Antibody substitutions at a helical face of EspC

The antibody Fv discussed here covers a mostly helical surface of the excreted virulence factor EspC, where aromatic and small side chains lie among charged ones. Every structure and every verdict on binding below is a prediction, with no experiment behind it.

Target sequence: MLEEKLDTLSQMMAQHMARPFPPGFRGLNIEDEDMVMLDADAYGWATRVLKGPLSAQYRSGLAQLTLACERVLPAIDDQYAAQYYEHVHDMVVLAAEIESLREK

Starting antibody: VH: EVQLVQSGAEVKKPGESLRISCKGSGYTFTDYYISWVRQMPGKGLEWMGRIDPEDSDTNYSPSFQGHVTLSADKSISTAYLQWSSLKASDTAIYYCARMDIEGFERLGSWGQGTLVTVSS VL: DIQMTQSPSSLSASVGDRVTITCRASQSIDRFLNWYQQKPGKAPKLLIYAANILLSGVPSRFSGRLSGTDFTLTISSLQPEDFATYYCQQNYDDVLTFGQGTKVEIK

Predicted structure:
């Protein structure tokens, strides 16, 4: 249900905040994505979803972020960084699911 | 290359109307909000509002609600800031800026500014 | 509206000095804070977003930090080209607000 998904997203955000940013990824671009900006934008999107429903234009941006995560993940060689960005991707997917439920 | 090019300086008298423009290029104009920012002489930056060029949805700062009108013509990638009756206190530089609609919104690209001088 | 109180209003410093500018939010804004630099006669330029993320091309002597509702911009070794006015700006809600600015003058 929606409330359970919001609680899960909040918990994933806390877990994300507890993880150090991957060493060597500041200033790194993968598949034309700045890895620091991708990480920060995922956090910002999740925070906005926890605050309340997004407008339609913002939902389009969230969908684009999901695709960006899917593009970069296969190209990450470092095991820690791959796990870090898998968590980022999972947060973005859950945020998109919440927004899809809010449209109904 | 993202560019925002604003219309030229204006000299007006109190009570006159004015519309200034901001033309975007180098990106899909309708994918981003356009914000307008006022800077009075010797003063700081004040956010006036933003417009979604796709559907012309607007959000104004309470300080500017009812005092200015934001509009856009997406067919020519142009946003507008308009006054129906200028006051001397409207003398300022007005910037347009593209809002990067990301998880952390930011004004990443700015126009060069339009100086509006209102005096009798 | 979320008010952003910036201090100091102005400062003078020498090349090589460490400079710190503080911005305080009137309520929690998470890390939804941007820093801009504006040189005389020019449009503002975004330096930092999300409180501490430097844009590409911004010198590493610039850094941002946050603690609760207090945000700081630090220039670790001031350079002549850093003479400018600096603004914080919150984007936590749908009404954006700027701090009043801090003018940095080189002695």

Numbering runs sequentially along each chain. Each design is compared with the parent, the best sequence so far, which carries forward unless replaced.

Design 1. Light-chain aspartate 30 goes to tyrosine and light-chain asparagine 91 to tryptophan. Asp30 hydrogen-bonds to and rests against target Tyr43, while the Asn91 backbone bonds to target Arg48. The design scores far below the parent. No reliable binding pose emerges; these large rings may be too bulky for such polar sites.

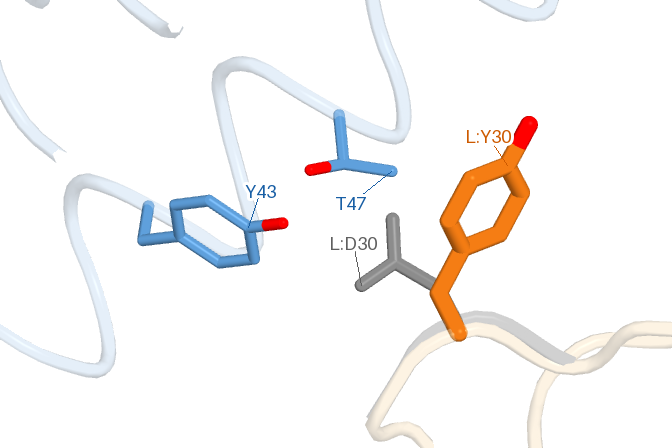
Light-chain aspartate 30 to tyrosine, overlaid on the parent pose near target Tyr43 and Thr47, with the old side chain gray, the new one orange and target residues blue. These views use one predicted model apiece and draw its polar contacts as dashes; the text counts only contacts that most of the models share.

Design 2. The substitutions are heavy-chain glycine 103 to methionine and light-chain tyrosine 92 to leucine. The Gly103 backbone hydrogen-bonds to target Arg48, and Tyr92 meets target Lys51 through both packing and a backbone bond. The modelled interface deteriorates sharply. With the pose uncertain, crowding at 103 and loss of the Tyr92 ring are both possible causes.

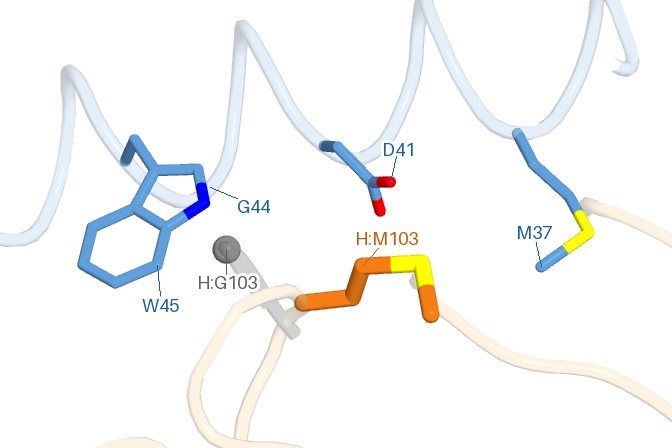
Heavy-chain glycine 103 to methionine, with target Met37, Asp41, Gly44 and Trp45.

Design 3. Heavy-chain glycine 103 to tyrosine is paired with light-chain aspartate 30 to serine, at the contacts with target Arg48 and Tyr43 respectively. The calculation strongly disfavors the pair and finds no dependable pose. Tyrosine may not fit where glycine sits, and serine may be too short to reach Tyr43.

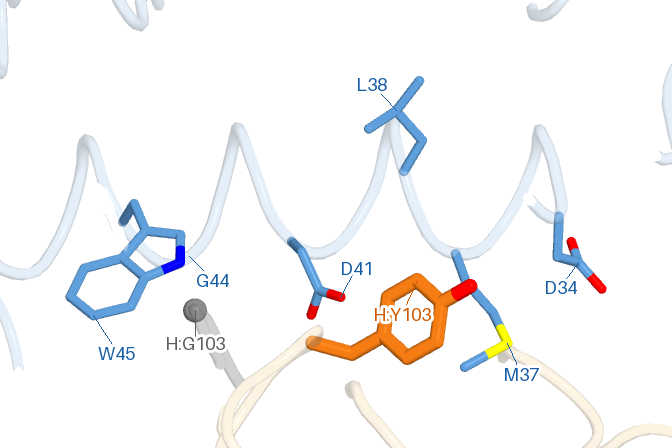
Heavy-chain glycine 103 to tyrosine, overlaid on the parent pose near target Asp41, Gly44 and Trp45.

Design 4. This combines heavy-chain tyrosine 32 to histidine, heavy-chain glycine 103 to threonine and light-chain arginine 31 to isoleucine. The old residues respectively graze target Gln57, bond to Arg48 and lie against Tyr43. The design scores about level with the parent, which stays. Thr103 keeps the Arg48 bond, nestles against target Gly44 and Trp45, and hydrogen-bonds to their backbone, so a small polar side chain apparently fits. Ile31 still covers Tyr43, but heavy-chain Phe104 leaves it, and His32 makes no lasting contact.

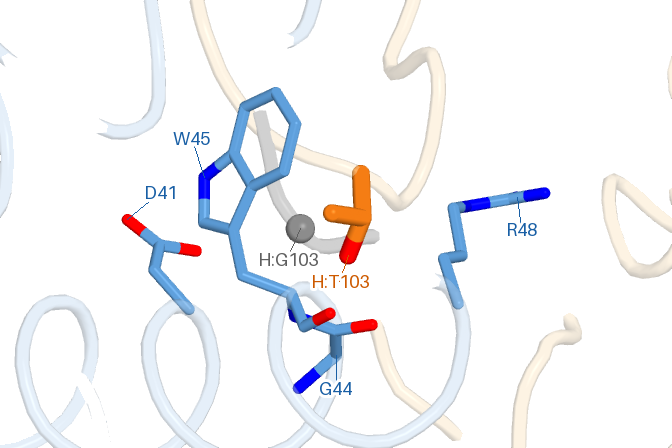
Heavy-chain glycine 103 to threonine, with target Asp41, Gly44, Trp45 and Arg48.

Design 5. Heavy-chain tyrosine 33 becomes phenylalanine and light-chain asparagine 91 becomes threonine. Tyr33 lies against target Gln57 and Tyr58, and the Asn91 backbone bonds to Arg48. The modelled interface improves, and this becomes the parent. Phe33 keeps the Tyr58 packing, suggesting the hydroxyl is dispensable, while Thr91 only brushes Arg48. These reduced contacts do not explain the gain.

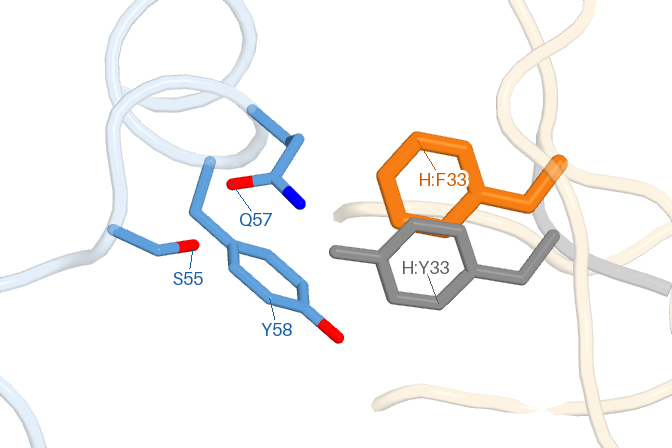
Heavy-chain tyrosine 33 to phenylalanine, with target Ser55, Gln57 and Tyr58.

Design 6. Heavy-chain glutamate 102 to alanine accompanies light-chain aspartate 30 to serine and light-chain phenylalanine 32 to arginine. Glu102 sits near the like-charged target Asp41, Asp30 bonds to Tyr43, and Phe32 covers target Gly44 and Thr47. The result is far inferior by the score, and its pose is unresolved. Any relief of repulsion may be outweighed by the light-chain changes, which put a positive charge near target Arg48.

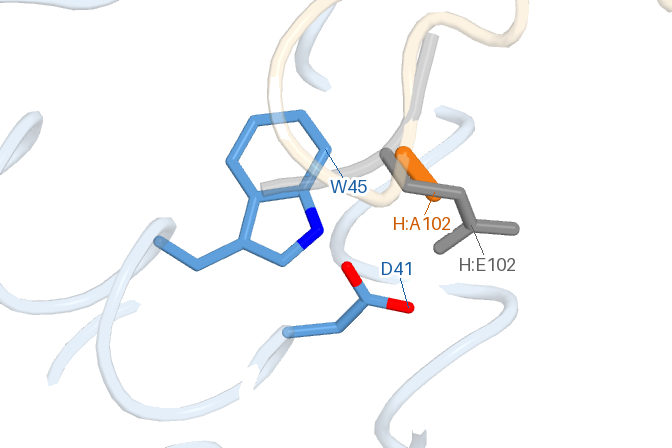
Heavy-chain glutamate 102 to alanine, overlaid on the parent pose beside target Asp41 and Trp45.

Design 7. The heavy chain takes aspartate 52 to serine, glycine 103 to isoleucine and arginine 106 to histidine. Asp52 skims target Gln57, Gly103 bonds to Arg48, and Arg106 forms a salt bridge with Asp41. This scores far below the parent, without a trustworthy pose. Isoleucine is larger than the tolerated threonine and lacks its hydroxyl, while histidine is a poor replacement in a salt bridge; either could be responsible.

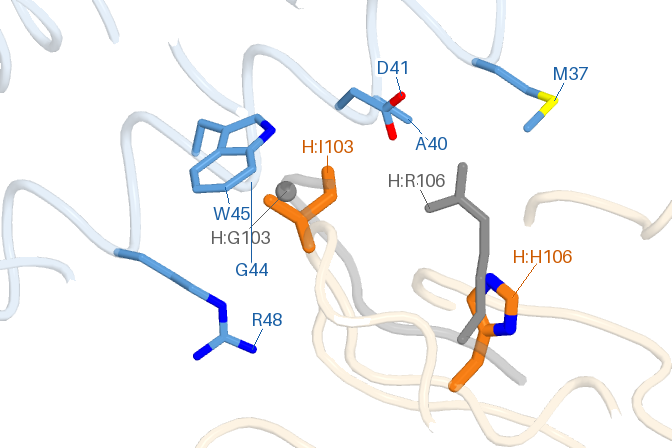
Heavy-chain glycine 103 to isoleucine and arginine 106 to histidine, with target Met37, Asp41, Gly44 and Arg48.

Design 8. Heavy-chain glutamate 105 changes to methionine and light-chain aspartate 30 to glutamate. Glu105 touches target Arg48 and Tyr58, salt-bridging the first and hydrogen-bonding the second; Asp30 engages Tyr43. The calculation disfavors this design. Met105 packs against target Trp45, Arg48 and Tyr58 without polar bonds, and Glu30 keeps the Tyr43 bond but loses the packing. A long nonpolar residue may suit this partly charged spot poorly, though Glu30 could also contribute.

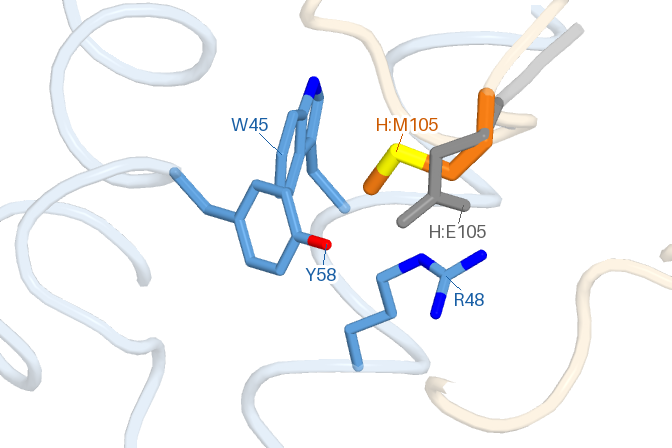
Heavy-chain glutamate 105 to methionine, with target Trp45, Arg48 and Tyr58.

Design 9. Heavy-chain methionine 99 goes to histidine and heavy-chain isoleucine 101 to tyrosine. Met99 lightly touches target Tyr58, and Ile101 packs against it. The score is essentially unchanged, so the parent stays. His99 has no stable contact, Tyr101 meets target Asp41, and heavy-chain Glu102 shifts from Asp41 to Tyr58. The loop seems to exchange contacts without net benefit.

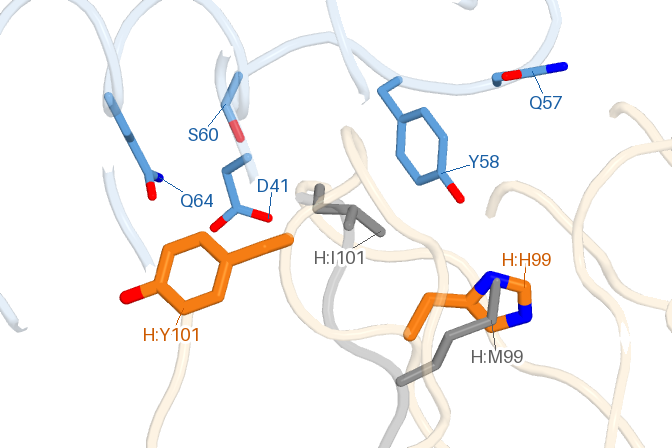
Heavy-chain isoleucine 101 to tyrosine and methionine 99 to histidine, with target Asp41, Gln57 and Tyr58.

Design 10. Heavy-chain glutamate 102 to serine and glutamate 105 to asparagine join light-chain tyrosine 49 to phenylalanine. Glu102 lies near target Asp41, Glu105 bonds to Arg48 and Tyr58, and Tyr49 rests on Met37. The design scores far above the parent and replaces it. Ser102 and Asn105 make only glancing contact, while Phe49 adds target Ala40. Heavy-chain Ile101 reaches target Gly61, and the light-chain Tyr92 backbone switches from Lys51 to Arg48, though some packing on Tyr43 and Val36 is lost. Less negative charge near Asp41 may help, but design 9 eases that repulsion without benefit, and no substitution is isolated here.

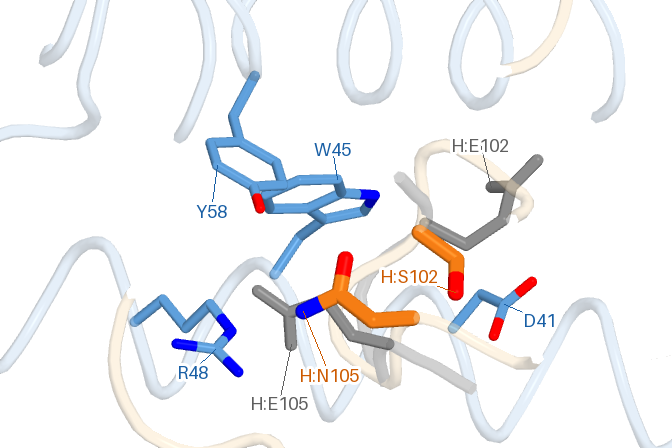
Heavy-chain glutamate 102 to serine and glutamate 105 to asparagine, with target Asp41, Trp45, Arg48 and Tyr58.

Design 11. The substitutions are heavy-chain arginine 50 to serine, light-chain phenylalanine 49 to valine and light-chain tyrosine 92 to aspartate. Arg50 grazes target Gln57, Phe49 covers Met37 and Ala40, and Tyr92 packs against Lys51 while its backbone bonds to Arg48. The modelled interface deteriorates. Asp92 keeps that bond and salt-bridges Lys51, and heavy-chain Ser102 bonds to target Asp41, but Val49 loses Ala40 and Ser50 has no steady partner. The new polar contacts may not repay the lost aromatic packing.

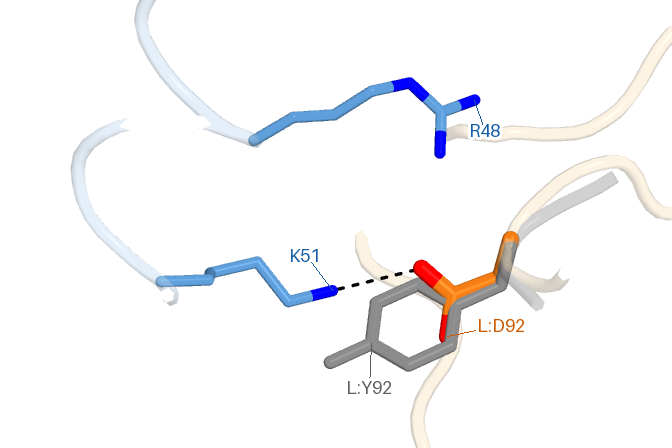
Light-chain tyrosine 92 to aspartate, with target Arg48 and Lys51.

Design 12. Heavy-chain phenylalanine 104 to tyrosine comes with light-chain aspartate 30 to asparagine and phenylalanine 32 to isoleucine. Phe104 covers target Ala40 and Gly44, Asp30 bonds to Tyr43, and Phe32 spans Gly44, Thr47 and Arg48. By the score, this is far inferior. Tyr104 adds hydrogen bonding to the target backbone, and heavy-chain Asn105 bonds to Arg48 and Tyr58, yet Asn30 and Ile32 pack only against Thr47. Losing the light chain's hold on Tyr43 and Gly44 plausibly outweighs those gains.

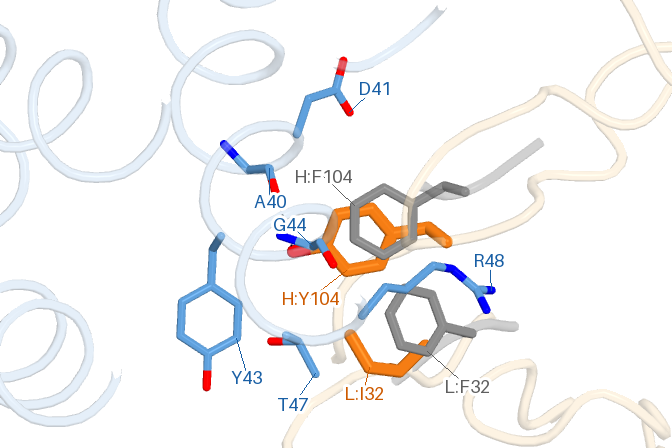
Heavy-chain phenylalanine 104 to tyrosine and light-chain phenylalanine 32 to isoleucine, with target Ala40, Gly44, Thr47 and Arg48.

Design 13. Light-chain aspartate 30 becomes arginine and light-chain phenylalanine 32 becomes tryptophan. Asp30 supplies the bond to target Tyr43, and Phe32 lies across Gly44, Thr47 and Arg48. The pair is strongly disfavored by the calculation. Arg30 merely brushes Thr47, and Trp32 packs only there. As in design 12, heavy-chain Ile101 leaves target Gly61 and light-chain Tyr92 loses its Arg48 bond, suggesting that disturbing this loop shifts the wider interface.

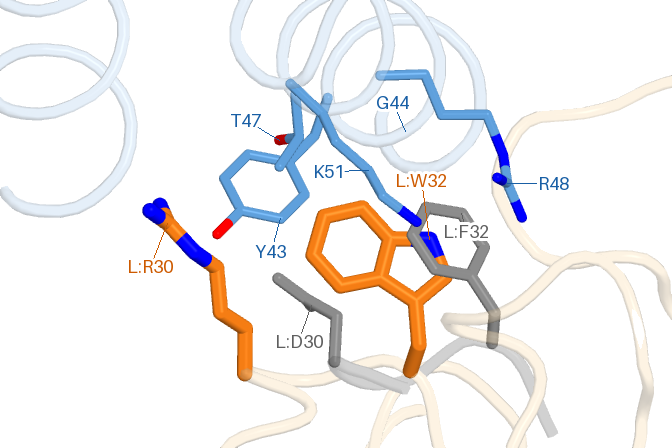
Light-chain phenylalanine 32 to tryptophan and aspartate 30 to arginine, with target Tyr43, Gly44, Thr47 and Arg48.

Design 14. Heavy-chain aspartate 57 goes to tyrosine and heavy-chain arginine 106 to isoleucine. Asp57 touches and hydrogen-bonds to target Gln57, while Arg106 rests on Met37 and salt-bridges Asp41. The design scores below the parent. Tyr57 keeps only the packing, and Ile106 hardly reaches Met37. The missing polar bonds probably account for the drop.

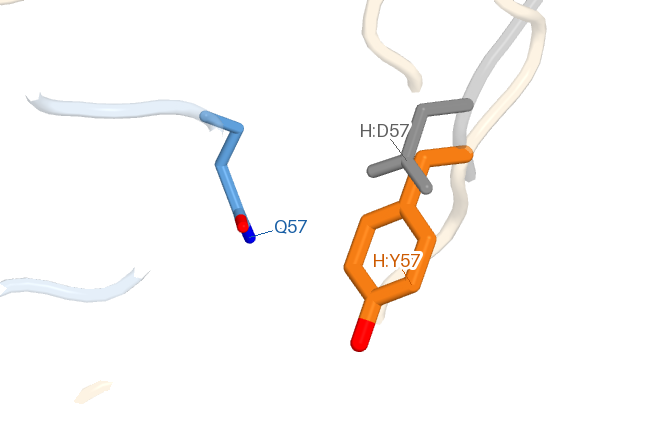
Heavy-chain aspartate 57 to tyrosine, beside target Gln57.

Design 15. Light-chain phenylalanine 49 returns to tyrosine, and light-chain isoleucine 53 becomes leucine. Phe49 covers target Met37 and Ala40, while Ile53 only skims Val36 and Ala40. The calculation favors this design, making it the parent. Tyr49 gives up Ala40 but hydrogen-bonds to the Met37 backbone while still packing there, and Leu53 settles against Val36. Either could explain the gain.

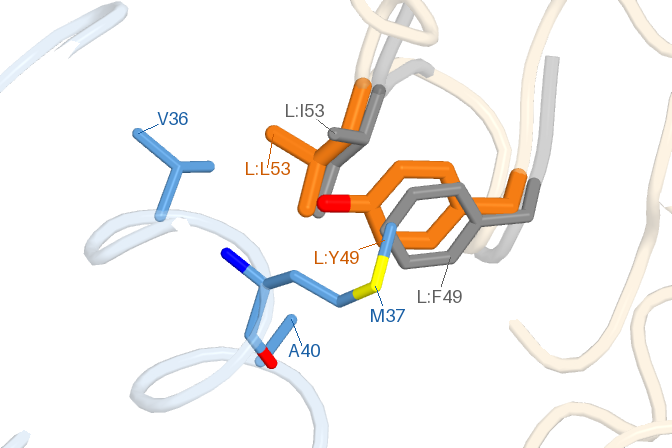
Light-chain phenylalanine 49 to tyrosine and isoleucine 53 to leucine, with target Val36, Met37 and Ala40.

Design 15 is the best overall, scoring far above the start with a confidently predicted interface. It carries heavy-chain Phe33, Ser102 and Asn105, plus light-chain Thr91 and Leu53.

Final sequence: VH: EVQLVQSGAEVKKPGESLRISCKGSGYTFTDYFISWVRQMPGKGLEWMGRIDPEDSDTNYSPSFQGHVTLSADKSISTAYLQWSSLKASDTAIYYCARMDISGFNRLGSWGQGTLVTVSS VL: DIQMTQSPSSLSASVGDRVTITCRASQSIDRFLNWYQQKPGKAPKLLIYAANLLLSGVPSRFSGRLSGTDFTLTISSLQPEDFATYYCQQTYDDVLTFGQGTKVEIK

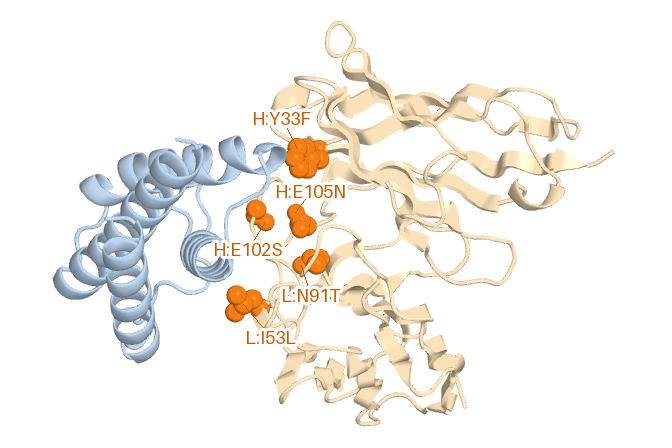
The final complex, with the target pale blue, the binder pale orange and side chains that differ from the start as orange spheres.

The predictions favor phenylalanines at heavy-chain 104 and light-chain 32 over the patch around target Gly44, where the lack of a side chain leaves room for rings. They also favor light-chain Asp30 bonding to target Tyr43 and heavy-chain Arg106 pairing with target Asp41. Target Arg48 is held by backbone bonds from heavy-chain 103 and light-chain 91 and 92, so a salt bridge there appears dispensable.

Around that core, the favored side chains are heavy-chain Phe33 and Ile101 on target Tyr58, light-chain Tyr49 and Leu53 on target Met37 and Val36, and light-chain Tyr92 on target Lys51. Small, neutral polar residues suit heavy-chain 102 and 105 in the best models.

The calculations argue against residues larger than threonine at heavy-chain 103, and against replacing light-chain Asp30, light-chain Phe32 or heavy-chain Arg106. Because these substitutions always come in combination, each individual preference remains an inference.